# Antibody variants against a divalent cation tolerance protein

The target is a divalent cation tolerance protein from Actinomycetota. Its site combines an acidic N-terminal loop with a helix near the C-terminus and neighbouring residues.

Target sequence: MTEPNAEELACVEVVITAESADWLAGFTRSLVDDRLVACGHTITPLRAIYRWEGKVYDETQARVGLHTRASLVPQIVARADRDHADDVPCVIALPISDGHPAYLRWVYQETACPEA

Starting antibody Fv: VH: EVQLVQSGAEVKKPGSSVKVSCKASGGNFRQSLISWVRQAPGQGLEWMGGIILILELTNYAQKFQGRVTITADESTSTAYMELSSLRSEDTAVYYCARLSIDLLDNSGVSWGQGTLVTVSS VL: NFMLTQPHSVSESPGKTVTISCTRSSGSIGRFPVYWYQQRPGSAPTTVIYSNSNRPSGVPDRFSGSIDSSSNSASLTISGLKTEDEADYYCQSSANDNILYVFGGGTKLTVL

The predicted pose of the binder on its target:
């Protein structure tokens, strides 16, 4: 990431997974309320297979796709560090390379401070 | 690298309008912030406004609100700036500048060569 | 809105070092990236510093940019001055999350 103006203007999908869909919905609501994201779309059930501390797990989880600005990702990561049950939560950002202009503009507007 | 080529110089009468074009080559045009900047003779750079293509979002400096319109045509990779109700004080070189909003693009800001607009009776 | 204040002119001898300041009137200089542009007479501006301290390809490493939060300012430093560095220099930054940009008033650098 080499252009700070790009982070302020670029939209991303932030993906978060968690064991509890209810927790994830509450977490999403708090982010929307604070204008850290414009929305979140939760998908469940999710079959999660992964290795952690030498053991392979196979369990049911939930996944949310959050739409926001790239510049807000650090705050979302910090919020997850504070509130997520996992020691190392899955929080990743995927660039949105294109989309419906009115939708992307809505994401920008719902995460921006109003101009004077 | 992105290159910006602007339309040629124009001579205009007070009260008329001018429309300057800025054609981009290279890069991803939709992932651009295109700004328009002018420079009156002997003066500094003055930001007029800009457009974020992928958002179809424009904003203008308050000084130019109501007189300037910034648009783009993606099929030709060309941005436009139209300034209306021209006055002699609008005599300046008009530049376009492009900043990528692609998080994977670190090409910086590119500038057009400038377009001289002269407003005289 | 805010203003960016630059000295009107600076001068220095070839081989020496000059620093051009850019002071922000309100809001934090560190909140939004600062750009520096060079403009030689009769030419379009070119970028010499982006995002506070980064140089585009082709810009010599004797050009450097910095931020000083205590004075709420940015600085462009040019070391090993050459006569070809004689130009106008502009800083630029933004006011908030929206598209709104402001240029400094410009600094004429004379290399004597």
């Amino acid at each position: 990431m080499t252009e700070p103006n790009a982070e302020e203007l670029a939209c991303v999908e932030v993906v978060i997974t968690a064991e509890s869909a209810d927790w994830l919905a509450g977490f999403t609501r708090s982010l929307v309320d604070d204008r850290l994201v414009a929305c979140g779309h939760t998908i469940t059930p999710l079959r999660a297979i992964y290795r952690w501390e030498g053991k392979v797990y196979d369990e049911t989880q939930a996944r949310v796709g959050l739409h926001t600005r790239a510049s807000l990702v650090p705050q979302i990561v910090a919020r997850a560090d504070r509130d997520h049950a996992d020691d190392v939560p899955c929080v990743i950002a995927l660039p949105i390379s294109d989309g419906h202009p009115a939708y992307l503009r809505w994401v920008y507007q719902e995460t921006a401070c109003p101009e004077a | 690298e992105v290159q910006l080529v602007q339309s040629g110089a124009e001579v205009k009468k007070p009260g008329s309008s001018v429309k300057v074009s800025c054609k981009a080559s290279g890069g991803n045009f939709r992932q651009s912030l295109i700004s328009w900047v002018r420079q009156a003779p002997g003066q500094g750079l003055e930001w007029m406004g800009g457009i974020i293509l992928i958002l179809e979002l424009t904003n203008y400096a308050q000084k130019f609100q109501g007189r300037v319109t910034i648009t783009a045509d993606e099929s030709t990779s060309t941005a436009y700036m139209e300034l209306s109700s021209l006055r002699s004080e609008d005599t300046a070189v008009y530049y376009c500048a492009r900043l990528s909003i692609d998080l994977l693009d670190n090409s910086g800001v590119s500038w057009g060569q400038g377009t001289l607009v002269t407003v005289s009776s | 809105n805010f203003m960016l204040t630059q000295p009107h002119s600076v001068s220095e001898s070839p081989g020496k070092t000059v620093t051009i300041s850019c002071t922000r009137s309100s809001g934090s200089i560190g909140r939004f990236p600062v750009y520096w542009y060079q403009q030689r007479p009769g030419s379009a501006p070119t970028t010499v510093i982006y995002s506070n301290s980064n140089r585009p390809s082709g810009v010599p490493d004797r050009f450097s940019g910095s931020i000083d939060s205590s004075s709420n300012s940015a600085s462009l430093t040019i070391s090993g001055l050459k006569t070809e560095d004689e130009a106008d220099y502009y800083c630029q930054s933004s006011a908030n999350d929206n598209i709104l940009y402001v240029f400094g008033g410009g600094t004429k650098l004379t290399v004597l």

The loop includes N5, E8 and L9, and the helix presents L104, R105 and Y108. Antibody residues are marked VH or VL and numbered sequentially along each chain; unmarked residues belong to the target. Every structure and outcome here reflects a computed view of the interface, not an experiment. Each mutant is compared with its parent, the best design so far, and only improvements are carried forward.

1. What does VH D105L do to a CDR-H3 aspartate that only grazes E3? It is predicted to weaken binding. The mutant has no reliable pose, and so faint an original contact does not explain the loss.

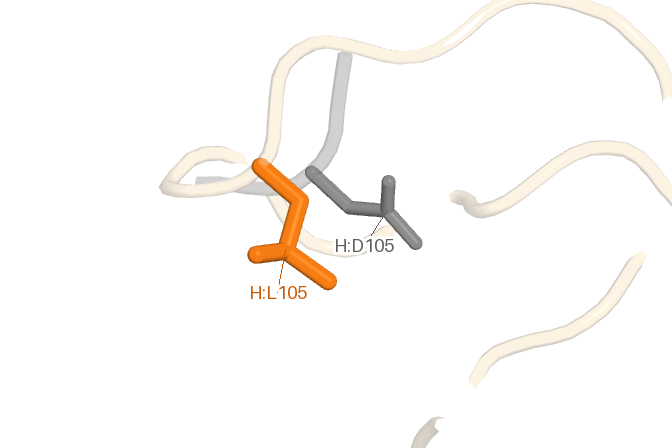
VH D105L, with the old side chain gray and the new one orange; target residues, blue elsewhere, are too distant to appear. In every panel, a dashed line is a polar contact in that particular model; the discussion ignores those that don't recur across predictions.

2. What follows from VH G108V with VL Y50F, S51T and I99V? VL Y50 and S51 rest against E3 and P4, while VH G108 brushes E3 and VL I99 brushes Y108. Predicted binding is reduced, and the complex becomes uncertain. Crowding beside the loop is one possible cause.

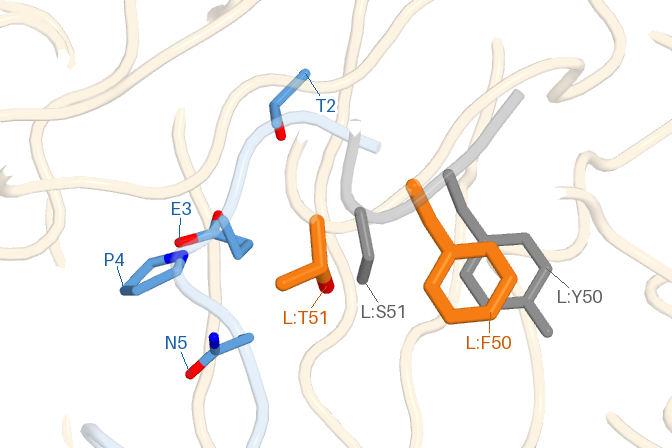
VL S51T and Y50F beside T2, E3, P4 and N5.

3. How do VH Q31Y, VH D105P and VL N98A fare, replacing light contacts with S97, E3 and the R69/Y108 pair, respectively? The mutant is a poorer predicted binder, with no dependable placement. Proline may distort CDR-H3, though its effect is not isolated.

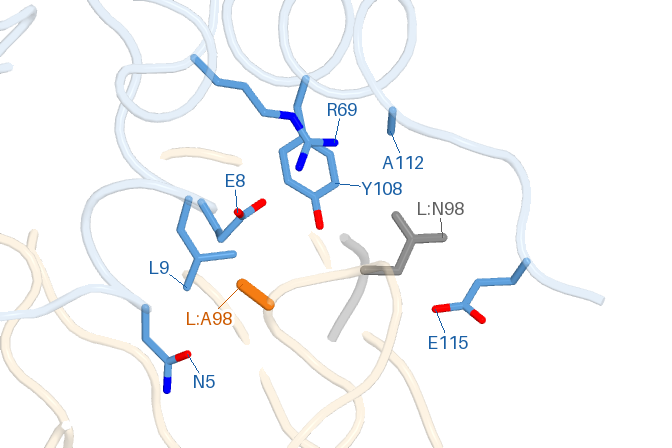
VL N98A, laid onto the parent's pose, near R69 and Y108.

4. VH L55 lies against L104 and Y108, its backbone hydrogen-bonded to R105. What does VH L55Y do? It is predicted to strengthen binding and is carried forward. Tyrosine keeps those contacts, adds packing against C11 and R105, and hydrogen-bonds to the L9 backbone. Its ring probably covers the helix while its hydroxyl reaches the loop.

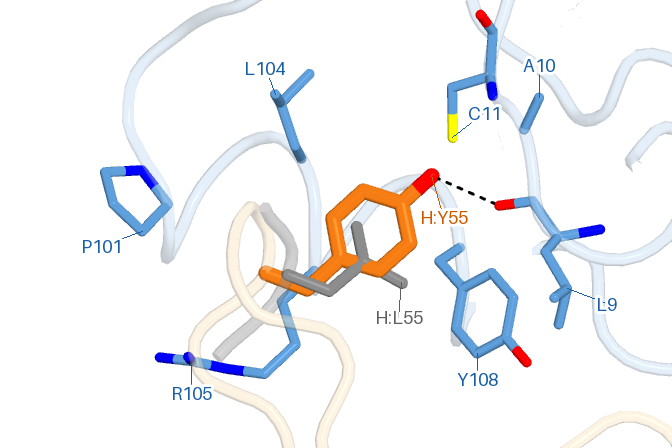
VH L55Y among L9, C11, L104, R105 and Y108.

5. What if VH R30K, Y55H and L103V alter that tyrosine, an arginine salt-bridged to D98, and a leucine touching A6, E7, A10, A70 and P95? The combination is predicted to be strongly deleterious. No clear pose emerges; the shorter side chains may leave several patches underfilled.

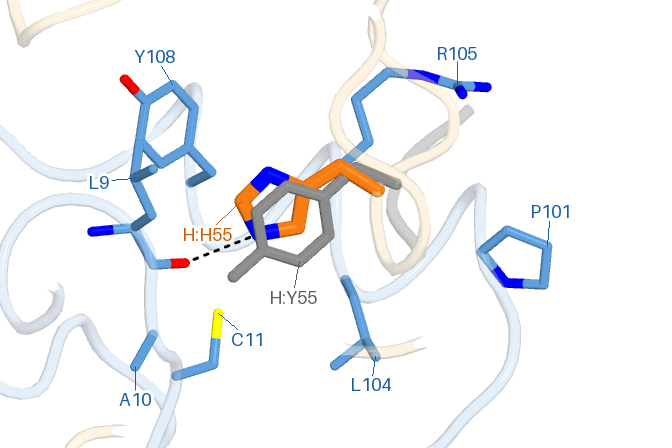
VH Y55H among L9, C11, L104, R105 and Y108.

6. VL R31 skims E8 and C113, VL Y50 now lies against N5, and VL S94 has no consistent contact. What comes of VL R31K, Y50M and S94K? Predicted binding is improved, and all three enter the parent. VL M50 still meets N5, and VL K31 skims C113. VL K94 gains a hydrogen bond to Y108, which may outweigh repulsion from nearby R69, although the credit cannot be assigned.

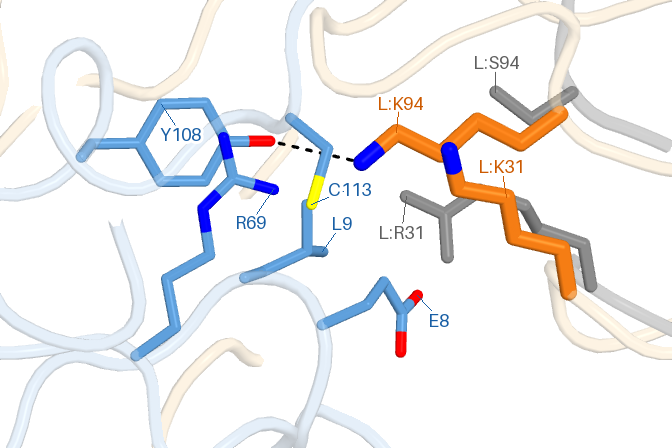
VL R31K and S94K with E8, R69, Y108 and C113.

7. Does VL K31R matter, where lysine just reaches C113? Predicted binding is essentially unchanged, so the parent keeps lysine. Arginine makes only glancing contacts with E8 and the C-terminal tail, suggesting that either base serves here. Elsewhere, VL N54 gains a hydrogen bond to the E3 backbone.

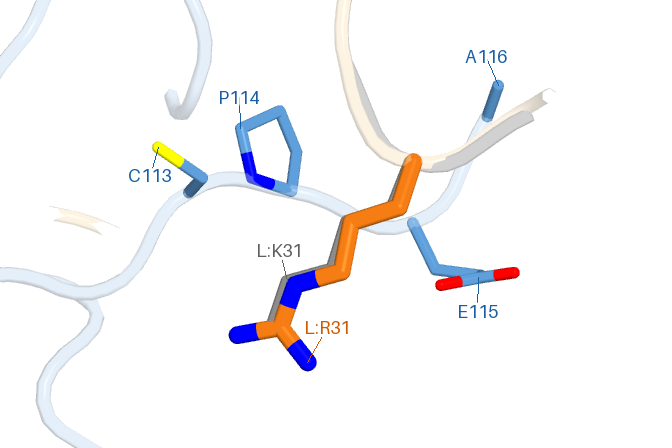
VL K31R beside C113, P114, E115 and A116.

8. What happens with VH R30K, I54V and L57D? The arginine pairs with D98, the isoleucine contacts D98 and L104, and the leucine covers R105 and Y108. Together they are predicted to be damaging. The salt bridge survives, but VH V54 hardly reaches the target, and VH D57 and VL K94 lose their Y108 packing and hydrogen bond, respectively. Thinner hydrophobic cover of the helix is a likely cause.

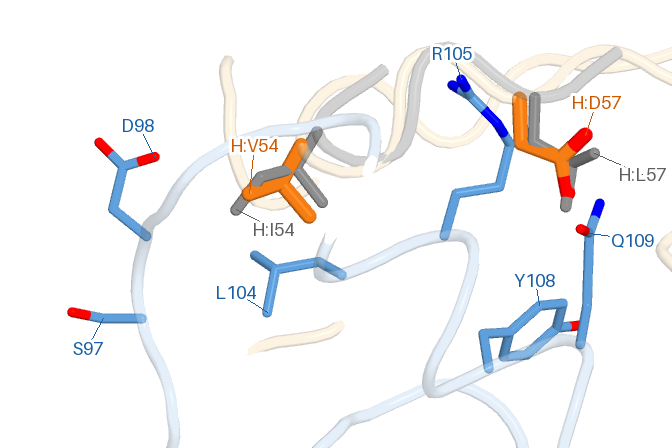
VH I54V and L57D with D98, L104, R105 and Y108.

9. What about VH I54M with VL K31R, P33S and M50Y? VH I54 contacts D98 and L104, VL P33 meets E8, VL M50 meets N5, and VL K31 grazes C113. This is a far better predicted binder and becomes the parent. VH M54 adds S97 to its contacts, VL S33 hydrogen-bonds to E8 through backbone and side chain, and VL R31 and Y50 make little or no contact. The backbones of VH S100, D102 and L103 now hydrogen-bond to N5. Serine supplies donors that proline lacks and may help seat the loop, but its share is unknown.

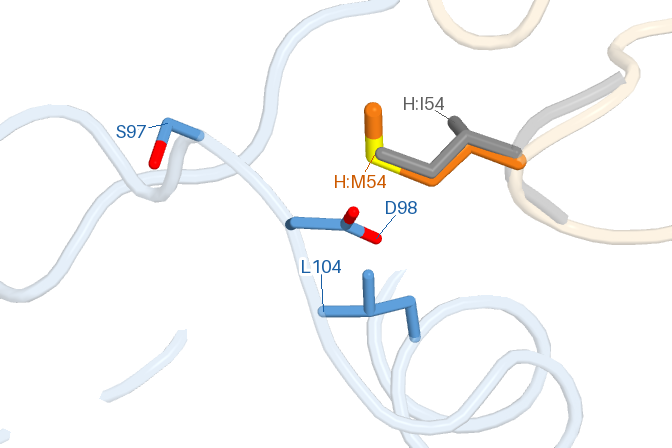
VH I54M with S97, D98 and L104.

10. How does the design respond to VH D102S with VL D97K and Y101V? VH D102 bonds to N5, and VL Y101 skims L9. VL D97 touches A112 and hydrogen-bonds to R69, Y108 and C113. Predicted binding is greatly reduced. The antibody shifts, both new VL residues lose contact, and the backbone bonds to N5 disappear. Another positive charge near R69 may contribute.

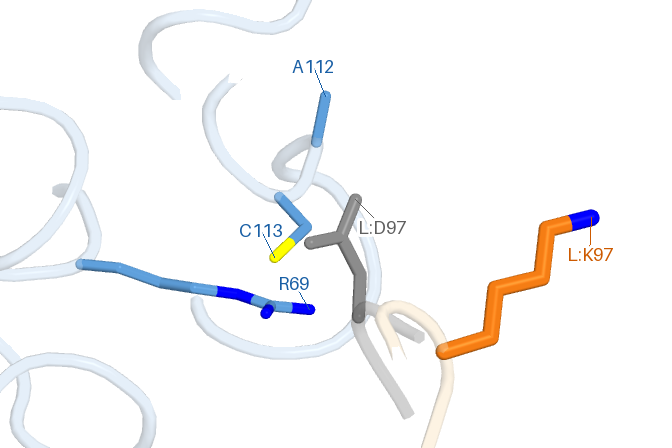
VL D97K with R69, A112 and C113.

11. What do VH L99M and L103I do alongside VL F32Y and S51R? VH L99 skims the loop, and VH L103 bonds to N5 and contacts E7, A10, A70 and P95. VL F32 meets E8, and VL S51 bonds to the P4 backbone. The set is predicted to weaken binding sharply. VL R51 gains a salt bridge to E7, but the pose moves and VH I103 loses N5 and A10. Loop fit seems to matter more than an added charge pair.

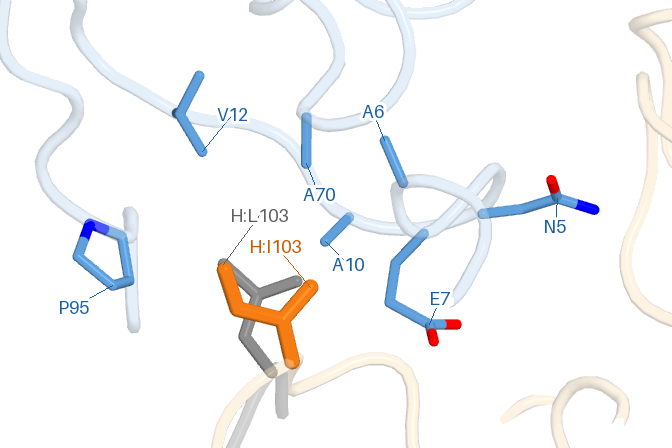
VH L103I with N5, E7, A10, A70 and P95.

12. VH I101 sits against L9. What is the effect of VH I101E? It is predicted to be severely damaging, leaving no trustworthy pose. Glutamate probably gives up a hydrophobic contact while bringing negative charge to an already acidic loop.

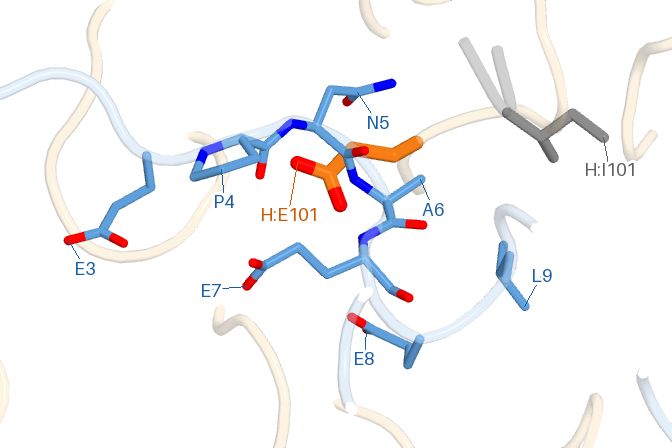
VH I101E, laid onto the parent's pose, beside target residues E3 to L9.

13. What results from VH M54L, D102S and L103V with VL S51R? The methionine spans S97, D98 and L104, while the others hold the loop at N5 and P4. The mutant is a much poorer predicted binder. VH L54 loses S97, VH V103 loses A10 and A70, and VL R51 meets A6 instead of P4. The backbone bonds to N5 also vanish, suggesting a poorly seated loop.

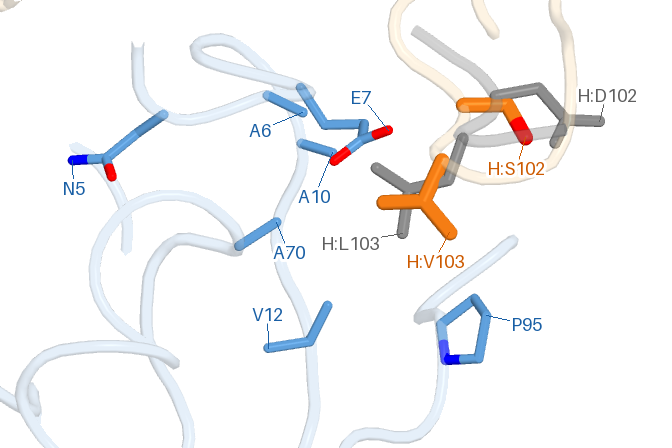
VH L103V and D102S with N5, E7, A10, A70 and P95.

14. How do VH L57I and S100D combine with VL N54L and D97S? VH L57 covers R105 and Y108, VH S100 bonds to N5, VL N54 holds T2 and E3, and VL D97 meets R69, Y108, A112 and C113. Predicted binding is reduced by a wide margin. VH I57 and VL S97 preserve their contacts, but VL L54 disengages and the N5 backbone bonds are lost. This points tentatively to the mutations facing the N-terminal loop.

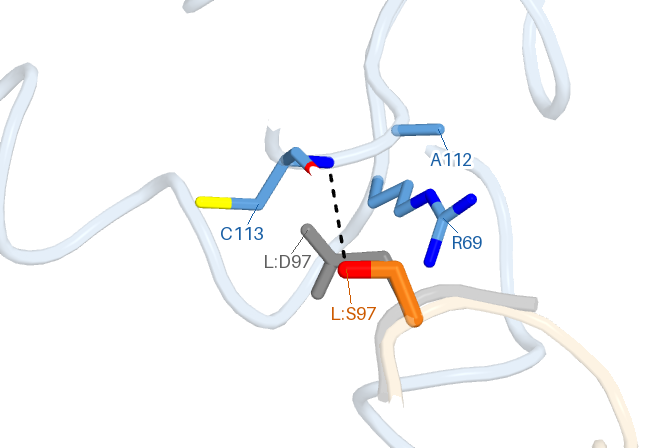
VL D97S with R69, A112 and C113.

15. VH L99 only brushes N5, A6 and L9. Does VH L99I make a difference? It is predicted to be deleterious. Isoleucine also makes scant contact, yet VH S100, D102 and L103 lose their bonds to N5. Branching nearer the backbone may reshape CDR-H3.

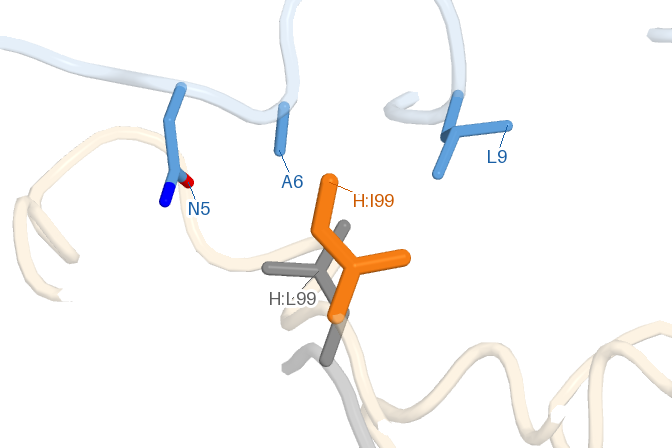
VH L99I near N5, A6 and L9.

16. What does VH Y55Q change, where tyrosine covers C11 and the helix and bonds to the L9 and C11 backbones? It is predicted to weaken binding greatly. Glutamine retains L9, L104 and R105 but loses C11 and Y108, and the CDR-H3 bonds to N5 go too. A polar tip apparently cannot replace the ring.

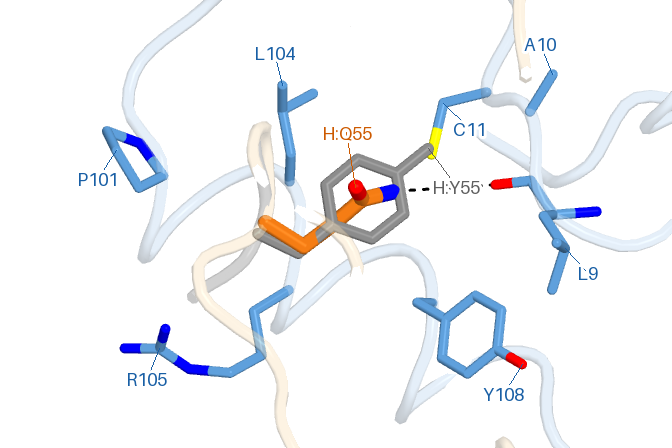
VH Y55Q among L9, C11, L104, R105 and Y108.

17. What happens when VH Y55L joins VL S51R and K94L? Besides the same tyrosine, these replace a serine bonded to P4 and a lysine touching E8 and bonded to Y108. They are predicted to be highly damaging, with no settled pose. Undoing mutant 4 probably contributes, as may the removal of the VL hydrogen-bond donors.

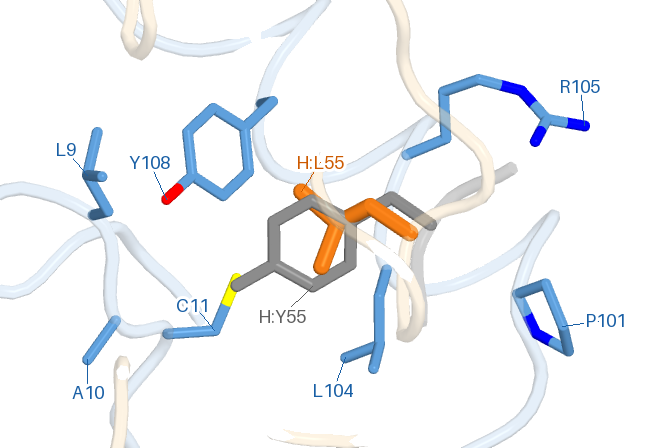
VH Y55L among L9, C11, L104, R105 and Y108.

The best design is mutant 9, a far better predicted binder than the start. It differs from the start by VH I54M and L55Y and VL P33S and S94K.

Final sequence: VH: EVQLVQSGAEVKKPGSSVKVSCKASGGNFRQSLISWVRQAPGQGLEWMGGIILMYELTNYAQKFQGRVTITADESTSTAYMELSSLRSEDTAVYYCARLSIDLLDNSGVSWGQGTLVTVSS VL: NFMLTQPHSVSESPGKTVTISCTRSSGSIGRFSVYWYQQRPGSAPTTVIYSNSNRPSGVPDRFSGSIDSSSNSASLTISGLKTEDEADYYCQSKANDNILYVFGGGTKLTVL

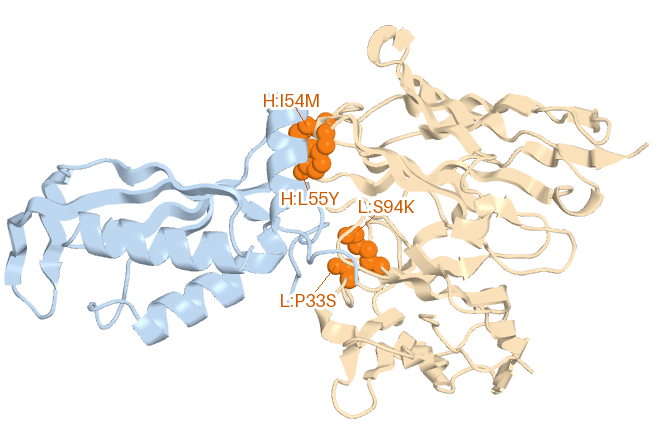
The final complex, with the target pale blue, the antibody pale orange and side chains that differ from the start as orange spheres.

Along the target's helix, the predictions favor tyrosine at VH 55, offering both a broad ring and a hydroxyl for the L9 and C11 backbones. Grouped mutations suggest flanking it with sizeable hydrophobic residues, methionine at VH 54 and leucine at VH 57. A basic residue at VH 30 pairs with D98.

At the N-terminal loop, they favor hydrophobic VH I101 against L9 and a CDR-H3 whose backbone can bond to N5, with leucine at VH 99 and probably at VH 103. Polar VL S33, S51 and N54 add hydrogen bonds to the loop, and VL K94 and D97 engage Y108, though none is tested alone.

The clearest things to avoid are an acid at VH 101, loss of the ring at VH 55, and even conservative CDR-H3 mutations that disturb the hold on N5. Arginine at VL 51 and lysine at VL 97 are also suspect, but appear only in combinations.